Fitting a nanobody to the UPF0102 protein EDM56_03900

A methionine, with its long, flexible, sulfur-bearing side chain, sits on a helix of the bacterial UPF0102 protein EDM56_03900, the target here. Alanines, a tyrosine and acidic residues surround it, and a loop with two consecutive prolines lies nearby.

Target sequence: MKGYSRSQLGQAGEDMAEAYLQEQGYEILARNFRTRHGEIDRIVRQGSTLVFVEVKTRRSLTHGTPTEAITVQKRQKLRQTALAYLQEHGGNGEILRFDVISILLQNAEPPKIEHLQNAF

Starting nanobody: EVQLVESGGGLVQPGGSLTLSCAASGSLSRFKIVAWYRQAPGKKRELVAGIYIGDYTNYADSVKGRFTISRDNAKNSVYLQMNSLRAEDTAVYYCAVSYGVTGTNLHWGQGTLVTVSS

Residues are numbered sequentially along each chain, not by an antibody scheme. All structures and outcomes here come from computation, and none has been measured in an experiment.

At the start, the binder's CDR2 spans the target's Y4, the helix around M16 and the loop from Q106 to P111, while CDR1 and CDR3 reach the helix near A19 and E23. Each step makes a mutation in the binder, working from the best design so far and compared with it.

Problem. I53 in CDR2 rests against the target's D15 and M16. What does shortening it with I53->V do?

Solution. The mutation is predicted to stabilize the complex and is carried forward. Valine keeps both contacts and adds the target's A19, although binder K32 loses its contact with A19 and its salt bridge to target E23. The smaller side chain probably settles more easily against the helix.

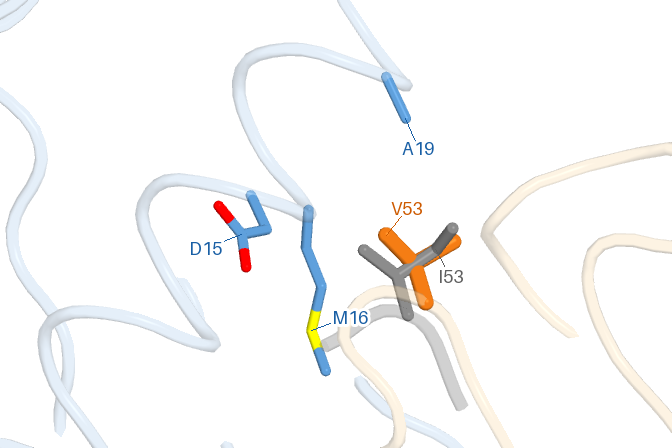
I53->V with the old side chain in gray, the new one in orange and target D15, M16 and A19 in blue. The close-ups each come from a single predicted structure, whose polar contacts are dashed; the text counts only contacts that most of the models share.

Problem. T102 in CDR3 touches the target's I113. How does the much larger ring of T102->Y fare?

Solution. It is predicted to destabilize the complex, so threonine stays. Tyrosine reaches the target's Y20 as well as I113, but binder V101 comes away from target M16. The ring may gain its contact by displacing a more useful neighbor.

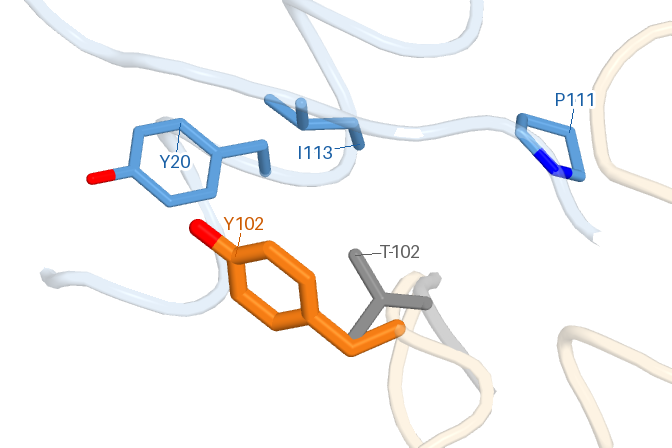
T102->Y beside target Y20, P111 and I113.

Problem. T104 in CDR3 has no consistent contact with the target. What follows when T104->R adds length and positive charge?

Solution. Predicted stability hardly changes, and the mutation is not kept. Arginine finds no lasting partner either, presumably because it lies too far from the target's acidic residues.

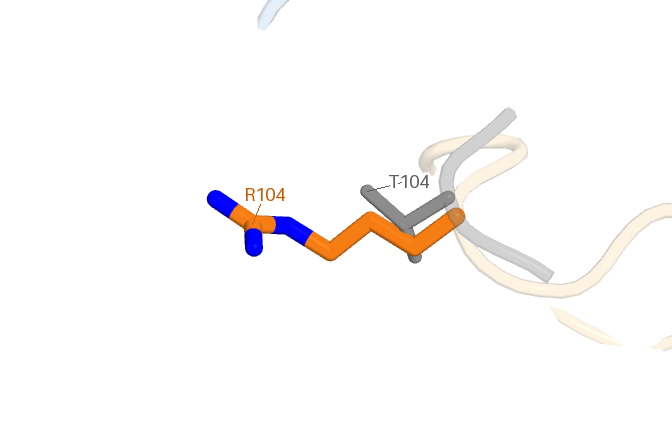
T104->R, with no target residue near enough to be drawn.

Problem. T57 in CDR2 hydrogen-bonds to the target's Y4 through both backbone and side chain. What happens when T57->M removes the hydroxyl?

Solution. The complex is predicted to be about as stable as before, and T57 remains. Methionine retains only the backbone bond to Y4, which suggests that the hydroxyl adds little.

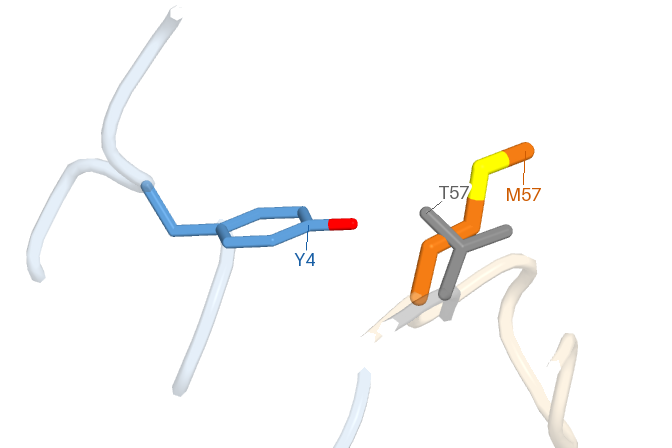
T57->M next to target Y4.

Problem. Y52 in CDR2 lies against the target's P110 and P111. What is the effect of Y52->A?

Solution. This step is predicted to destabilize the complex greatly and is dropped. Alanine reaches only P111, and binder K64 loses a contact with target M1. Binder K32 gains target A19, and binder N58 gains N107 and the A108 backbone, without making up the loss. Aromatic rings stack well on prolines, and a methyl group probably cannot supply that surface.

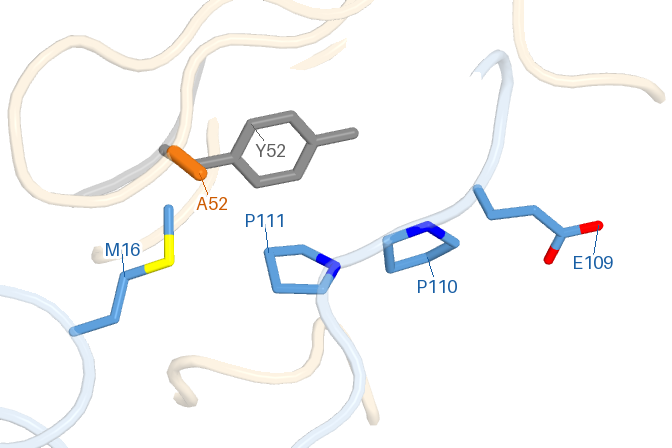
Y52->A among target M16, E109, P110 and P111.

Problem. N58 in CDR2 hydrogen-bonds to the target backbone at Q106 and E109. How does the shorter polar side chain of N58->S compare?

Solution. The prediction is essentially unchanged, so asparagine stays. Serine only grazes the target loop from Q106 to E109. The lost bonds may be worth little because water can replace them.

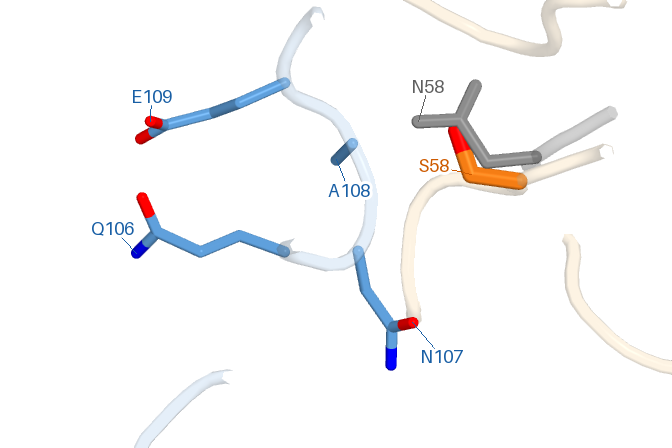
N58->S alongside target Q106, N107, A108 and E109.

Problem. G103 in CDR3 just brushes the target's P110. What comes of giving it a ring with G103->F?

Solution. Phenylalanine is predicted to destabilize the complex and is rejected. It does lie against P110, but binder Y52 loses that proline, while binder V101 and K64 lose target M16 and M1, respectively. The new ring seems to compete for a surface already in use.

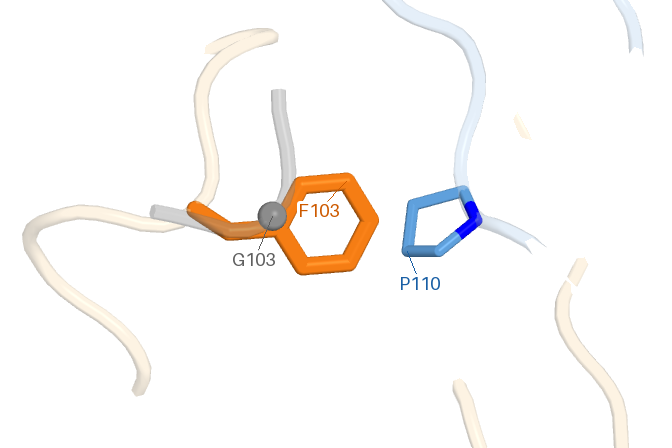
G103->F next to target P110.

Problem. G100 in CDR3 makes glancing contact with the target's E23. What does adding a side chain with G100->H do?

Solution. Histidine is predicted to stabilize the complex and joins the best design so far. It still only skims E23, and the gains appear in CDR2: binder Y52 now meets target M16 and hydrogen-bonds to the E109 backbone, while binder Y56 reaches target A12. Replacing a flexible glycine may restrain CDR3 and improve how the binder sits, though histidine's own contacts do not explain the gain.

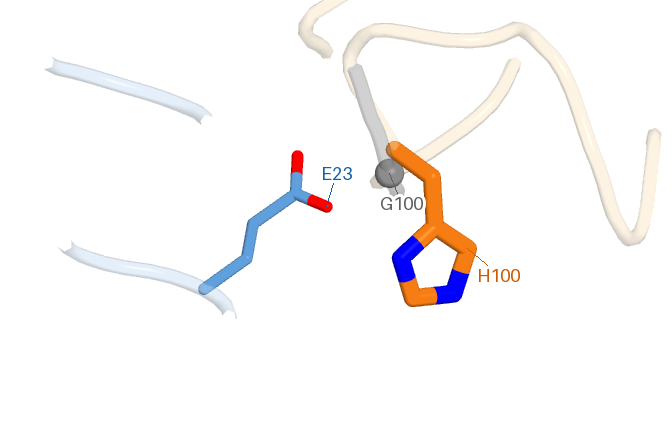
G100->H near target E23.

Problem. In the best design so far, K32 in CDR1 again touches the target's A19. How does K32->H fare?

Solution. It is predicted to leave stability about where it was and is not adopted. Histidine keeps A19 and both touches and hydrogen-bonds to target E23. The cost of stripping water from that carboxylate may cancel the benefit.

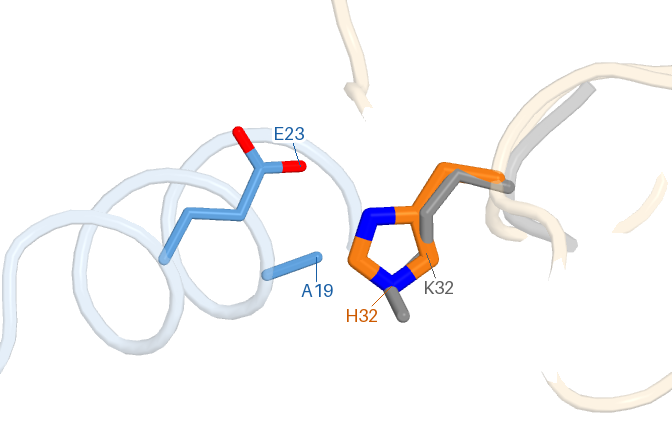
K32->H with target A19 and E23.

Problem. Binder T57 still holds the target's Y4 by backbone and side-chain hydrogen bonds. What about T57->I, which keeps the branched shape but is nonpolar?

Solution. No real shift in stability is predicted, and threonine is retained. Like methionine, isoleucine preserves the backbone bond to Y4, so the side chain's identity appears to matter little here.

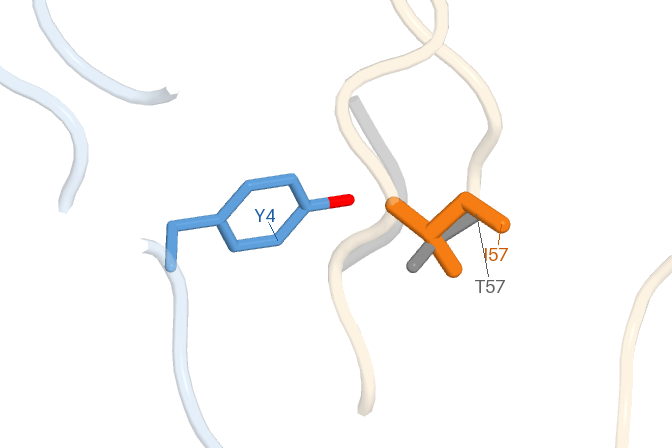
T57->I beside target Y4.

Problem. Binder Y52 now contacts the target's M16, P110 and P111 and hydrogen-bonds to the E109 backbone. What results from the aliphatic replacement Y52->I?

Solution. The mutation is predicted to destabilize the complex and is discarded. Isoleucine holds M16 and P111 but loses P110 and the hydrogen bond. Binder V53 also slips off target D15 and A19, and binder V101 off A19. Hydrophobic bulk seems to do only part of tyrosine's job.

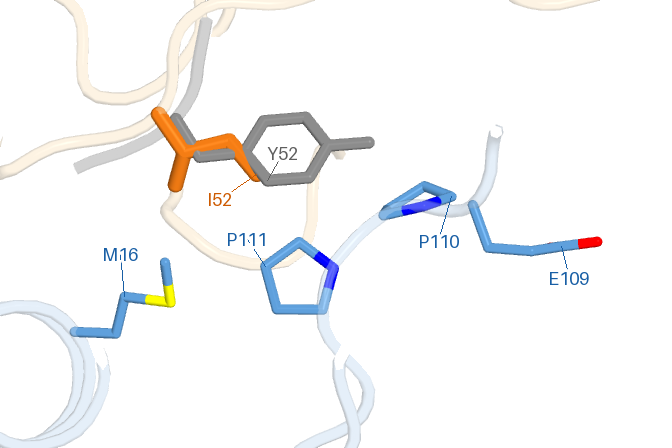
Y52->I among target M16, E109, P110 and P111.

Problem. With binder Y52 still bridging target M16 and the loop from E109 to P111, how does Y52->V compare?

Solution. Valine, too, is predicted to destabilize the complex, so tyrosine stays. It touches only M16 and P111. Binder H100 gains a hydrogen bond to target E23, while binder V101 loses its close fit with A19 and E23. Like isoleucine, valine is probably too short to span helix and loop fully.

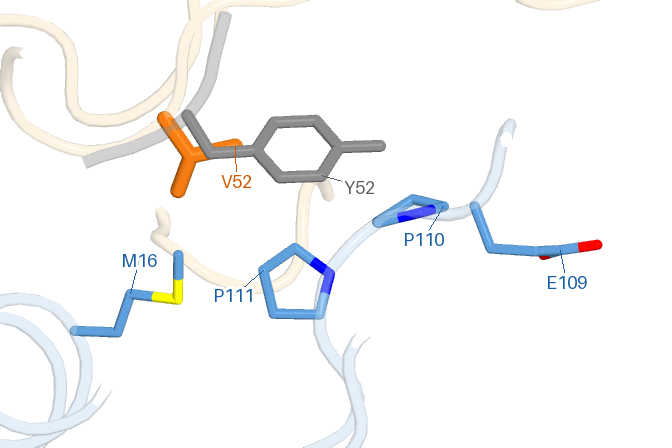
Y52->V with target M16, E109, P110 and P111.

Problem. V101 in CDR3 nestles among the target's M16, A19, Y20, E23 and I113, with its backbone hydrogen-bonded to E23. What does V101->H do?

Solution. A large destabilization is predicted, and valine is kept. Histidine touches A19, Y20 and E23 and bonds to E23 through its side chain, as binder H100 now does too. However, it gives up M16, I113 and the backbone bond, and binder Y52 loses target M16 and E109. A larger, polar ring apparently fits poorly in this mostly nonpolar hollow.

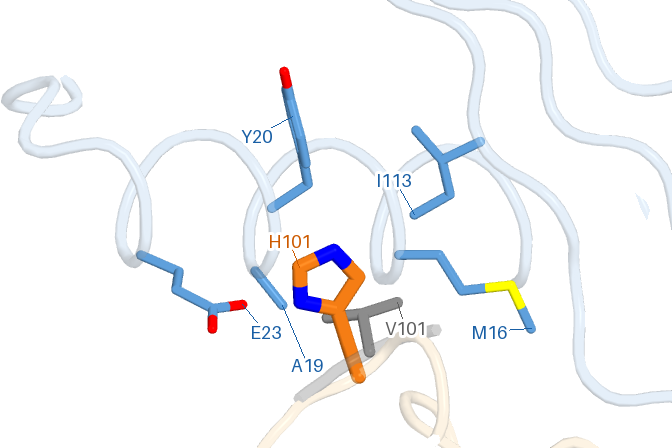
V101->H among target M16, A19, Y20, E23 and I113.

Problem. Y59 in CDR2 shares a backbone-to-backbone hydrogen bond with the target's A108. What happens with Y59->V?

Solution. Predicted stability is much the same, and the mutation is set aside. Valine's backbone bonds to target N107 instead, and the binder's framework residue D61 adds contact and a backbone bond with N107. This position seems to work through its main chain, with little need for a ring.

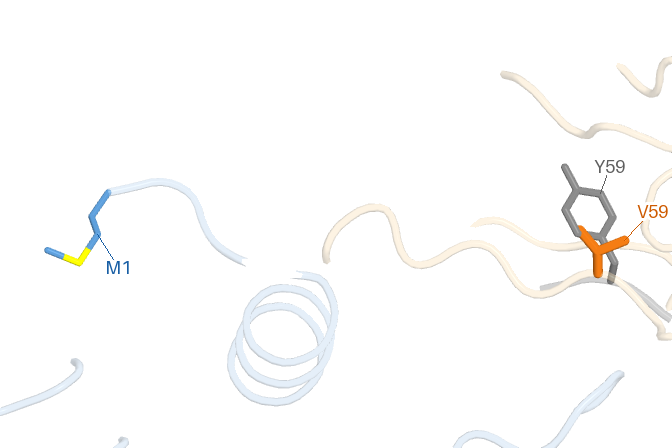
Y59->V shown with target M1.

Problem. Binder V101 still sits among target M16, A19, Y20, E23 and I113. How does the nonpolar ring of V101->F fare?

Solution. It is predicted to destabilize the complex and is not kept. Phenylalanine retains M16, I113 and the backbone bond to E23 and reaches target P111, but leaves A19 and Y20. Binder T102 picks up Y20 and hydrogen bonds to E23, yet binder Y52 loses target M16 and E109, and binder Y56 loses A12. Either ring is probably too large here, with the nonpolar one better tolerated than histidine.

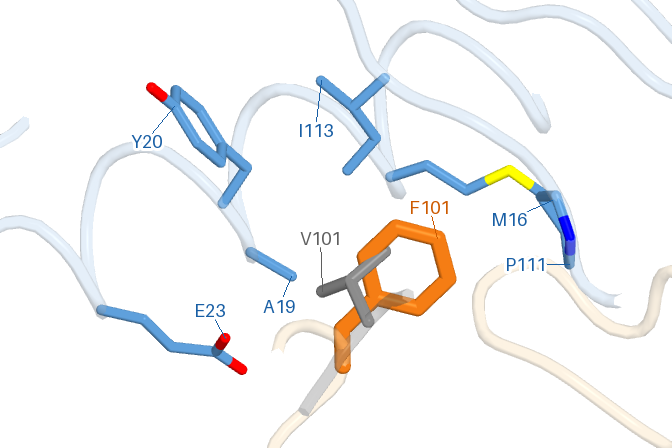
V101->F among target M16, A19, Y20, E23, P111 and I113.

Problem. Binder Y52 meets target M16 and both prolines and hydrogen-bonds to the E109 backbone. What does Y52->S, a hydroxyl without the ring, produce?

Solution. Serine is predicted to destabilize the complex severely and is dropped. Only the P111 contact survives, and binder Y56 loses target A12. The series suggests that reach and bulk matter at position 52: medium hydrophobic residues fall short of tyrosine, and tiny residues fall far short.

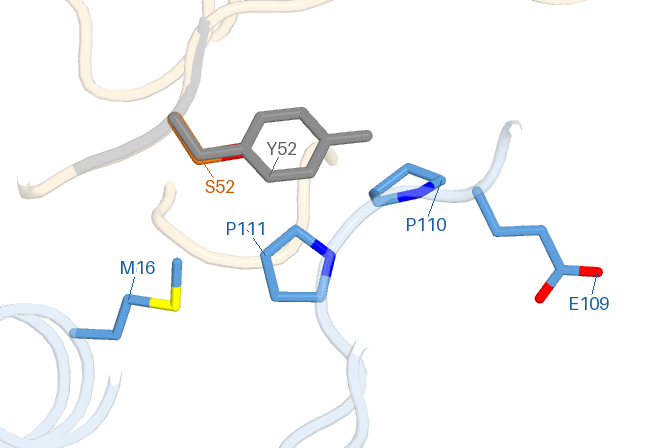
Y52->S beside target M16, E109, P110 and P111.

Problem. Y56 in CDR2 lies among the target's Y4, A12, M16 and L105. What is the effect of Y56->G?

Solution. The step is predicted to destabilize the complex greatly, so Y56 stays. The binder can no longer be placed reliably, and no new contacts can be described. The ring probably anchors CDR2 in this hydrophobic patch, and glycine may also loosen the loop.

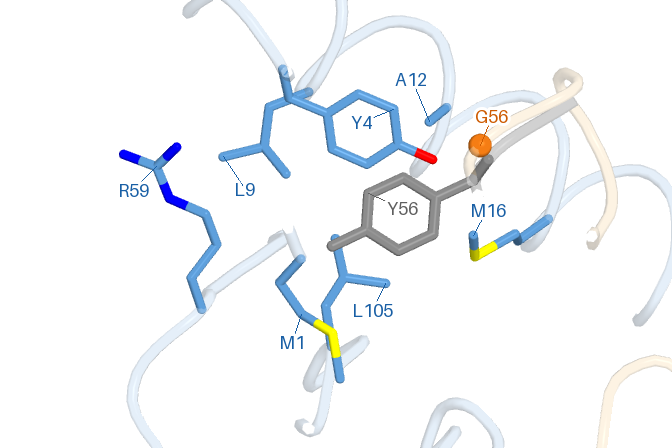
Y56->G with target residues including Y4, L9, A12, M16 and L105.

Problem. Binder V53 touches the target's D15, M16 and A19. What follows from lengthening it with V53->L?

Solution. Leucine is predicted to destabilize the complex, and valine remains. Like the original isoleucine, it contacts D15 and M16 but misses A19. Binder Y56 trades target L105 for contact and a hydrogen bond with D15, binder Y52 loses P110, and binder T102 gains Y20. The extra bulk may nudge both CDR2 tyrosines out of position.

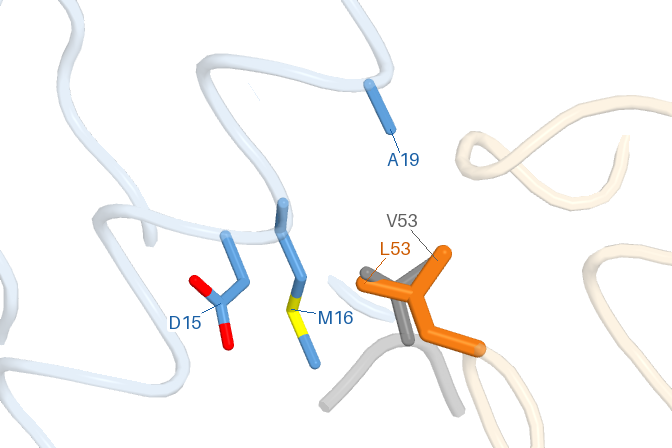
V53->L next to target D15, M16 and A19.

Problem. I33 in CDR1 lightly brushes the target's P110 and P111. What does moving its branch point with I33->L do?

Solution. The mutation is predicted to be roughly neutral and is not carried forward. Leucine rests against P110, and binder H100 gains a hydrogen bond to target E23. The contacts do not explain why these additions bring no benefit.

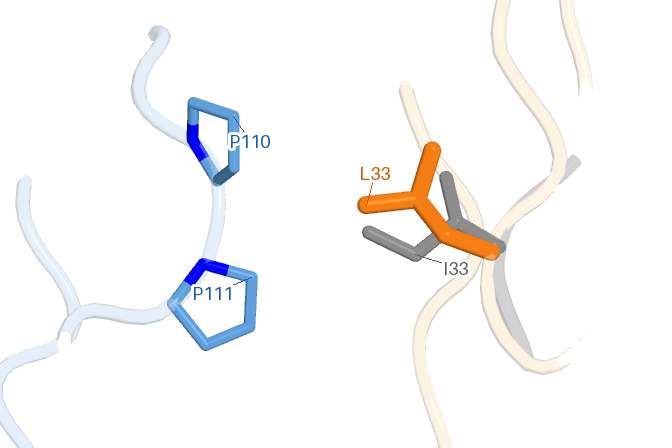
I33->L near target P110 and P111.

The best design overall is I53->V/G100->H. Compared with the starting nanobody, it is predicted to stabilize the complex greatly, and its interface is modelled with confidence.

Final sequence: EVQLVESGGGLVQPGGSLTLSCAASGSLSRFKIVAWYRQAPGKKRELVAGIYVGDYTNYADSVKGRFTISRDNAKNSVYLQMNSLRAEDTAVYYCAVSYHVTGTNLHWGQGTLVTVSS

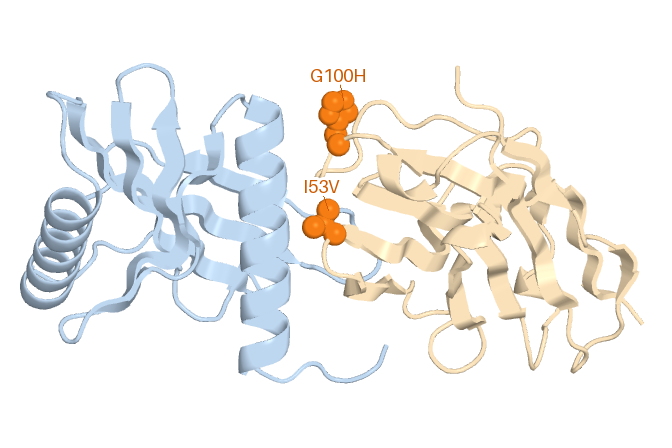
The whole final complex, with the target in pale blue, the binder in pale orange and the side chains of I53->V/G100->H as orange spheres.

The predictions favor a binder that surrounds the target's M16 with closely fitting hydrophobic side chains at binder positions 52, 53, 56 and 101. Tyrosine at 52 links that methionine to the target's proline pair and E109 backbone, and tyrosine at 56 covers the patch formed with target Y4, A12 and L105. At 53 and 101, compact valine does better than every larger residue tried. Histidine is favored over glycine at 100, apparently for an indirect effect on the fit.

Around this core, binder positions 57 and 59 seem to need mainly their backbone hydrogen bonds, and the mutations tried at 32, 33, 58 and 104 make little predicted difference. The predictions argue against shrinking tyrosine 52 or 56, enlarging valine 53 or 101, and placing bulky rings at 102 or 103. They also show no clear reward for extra hydrogen bonds to the target's E23, and they disfavor new contacts that come at the expense of the fit around M16 and the prolines.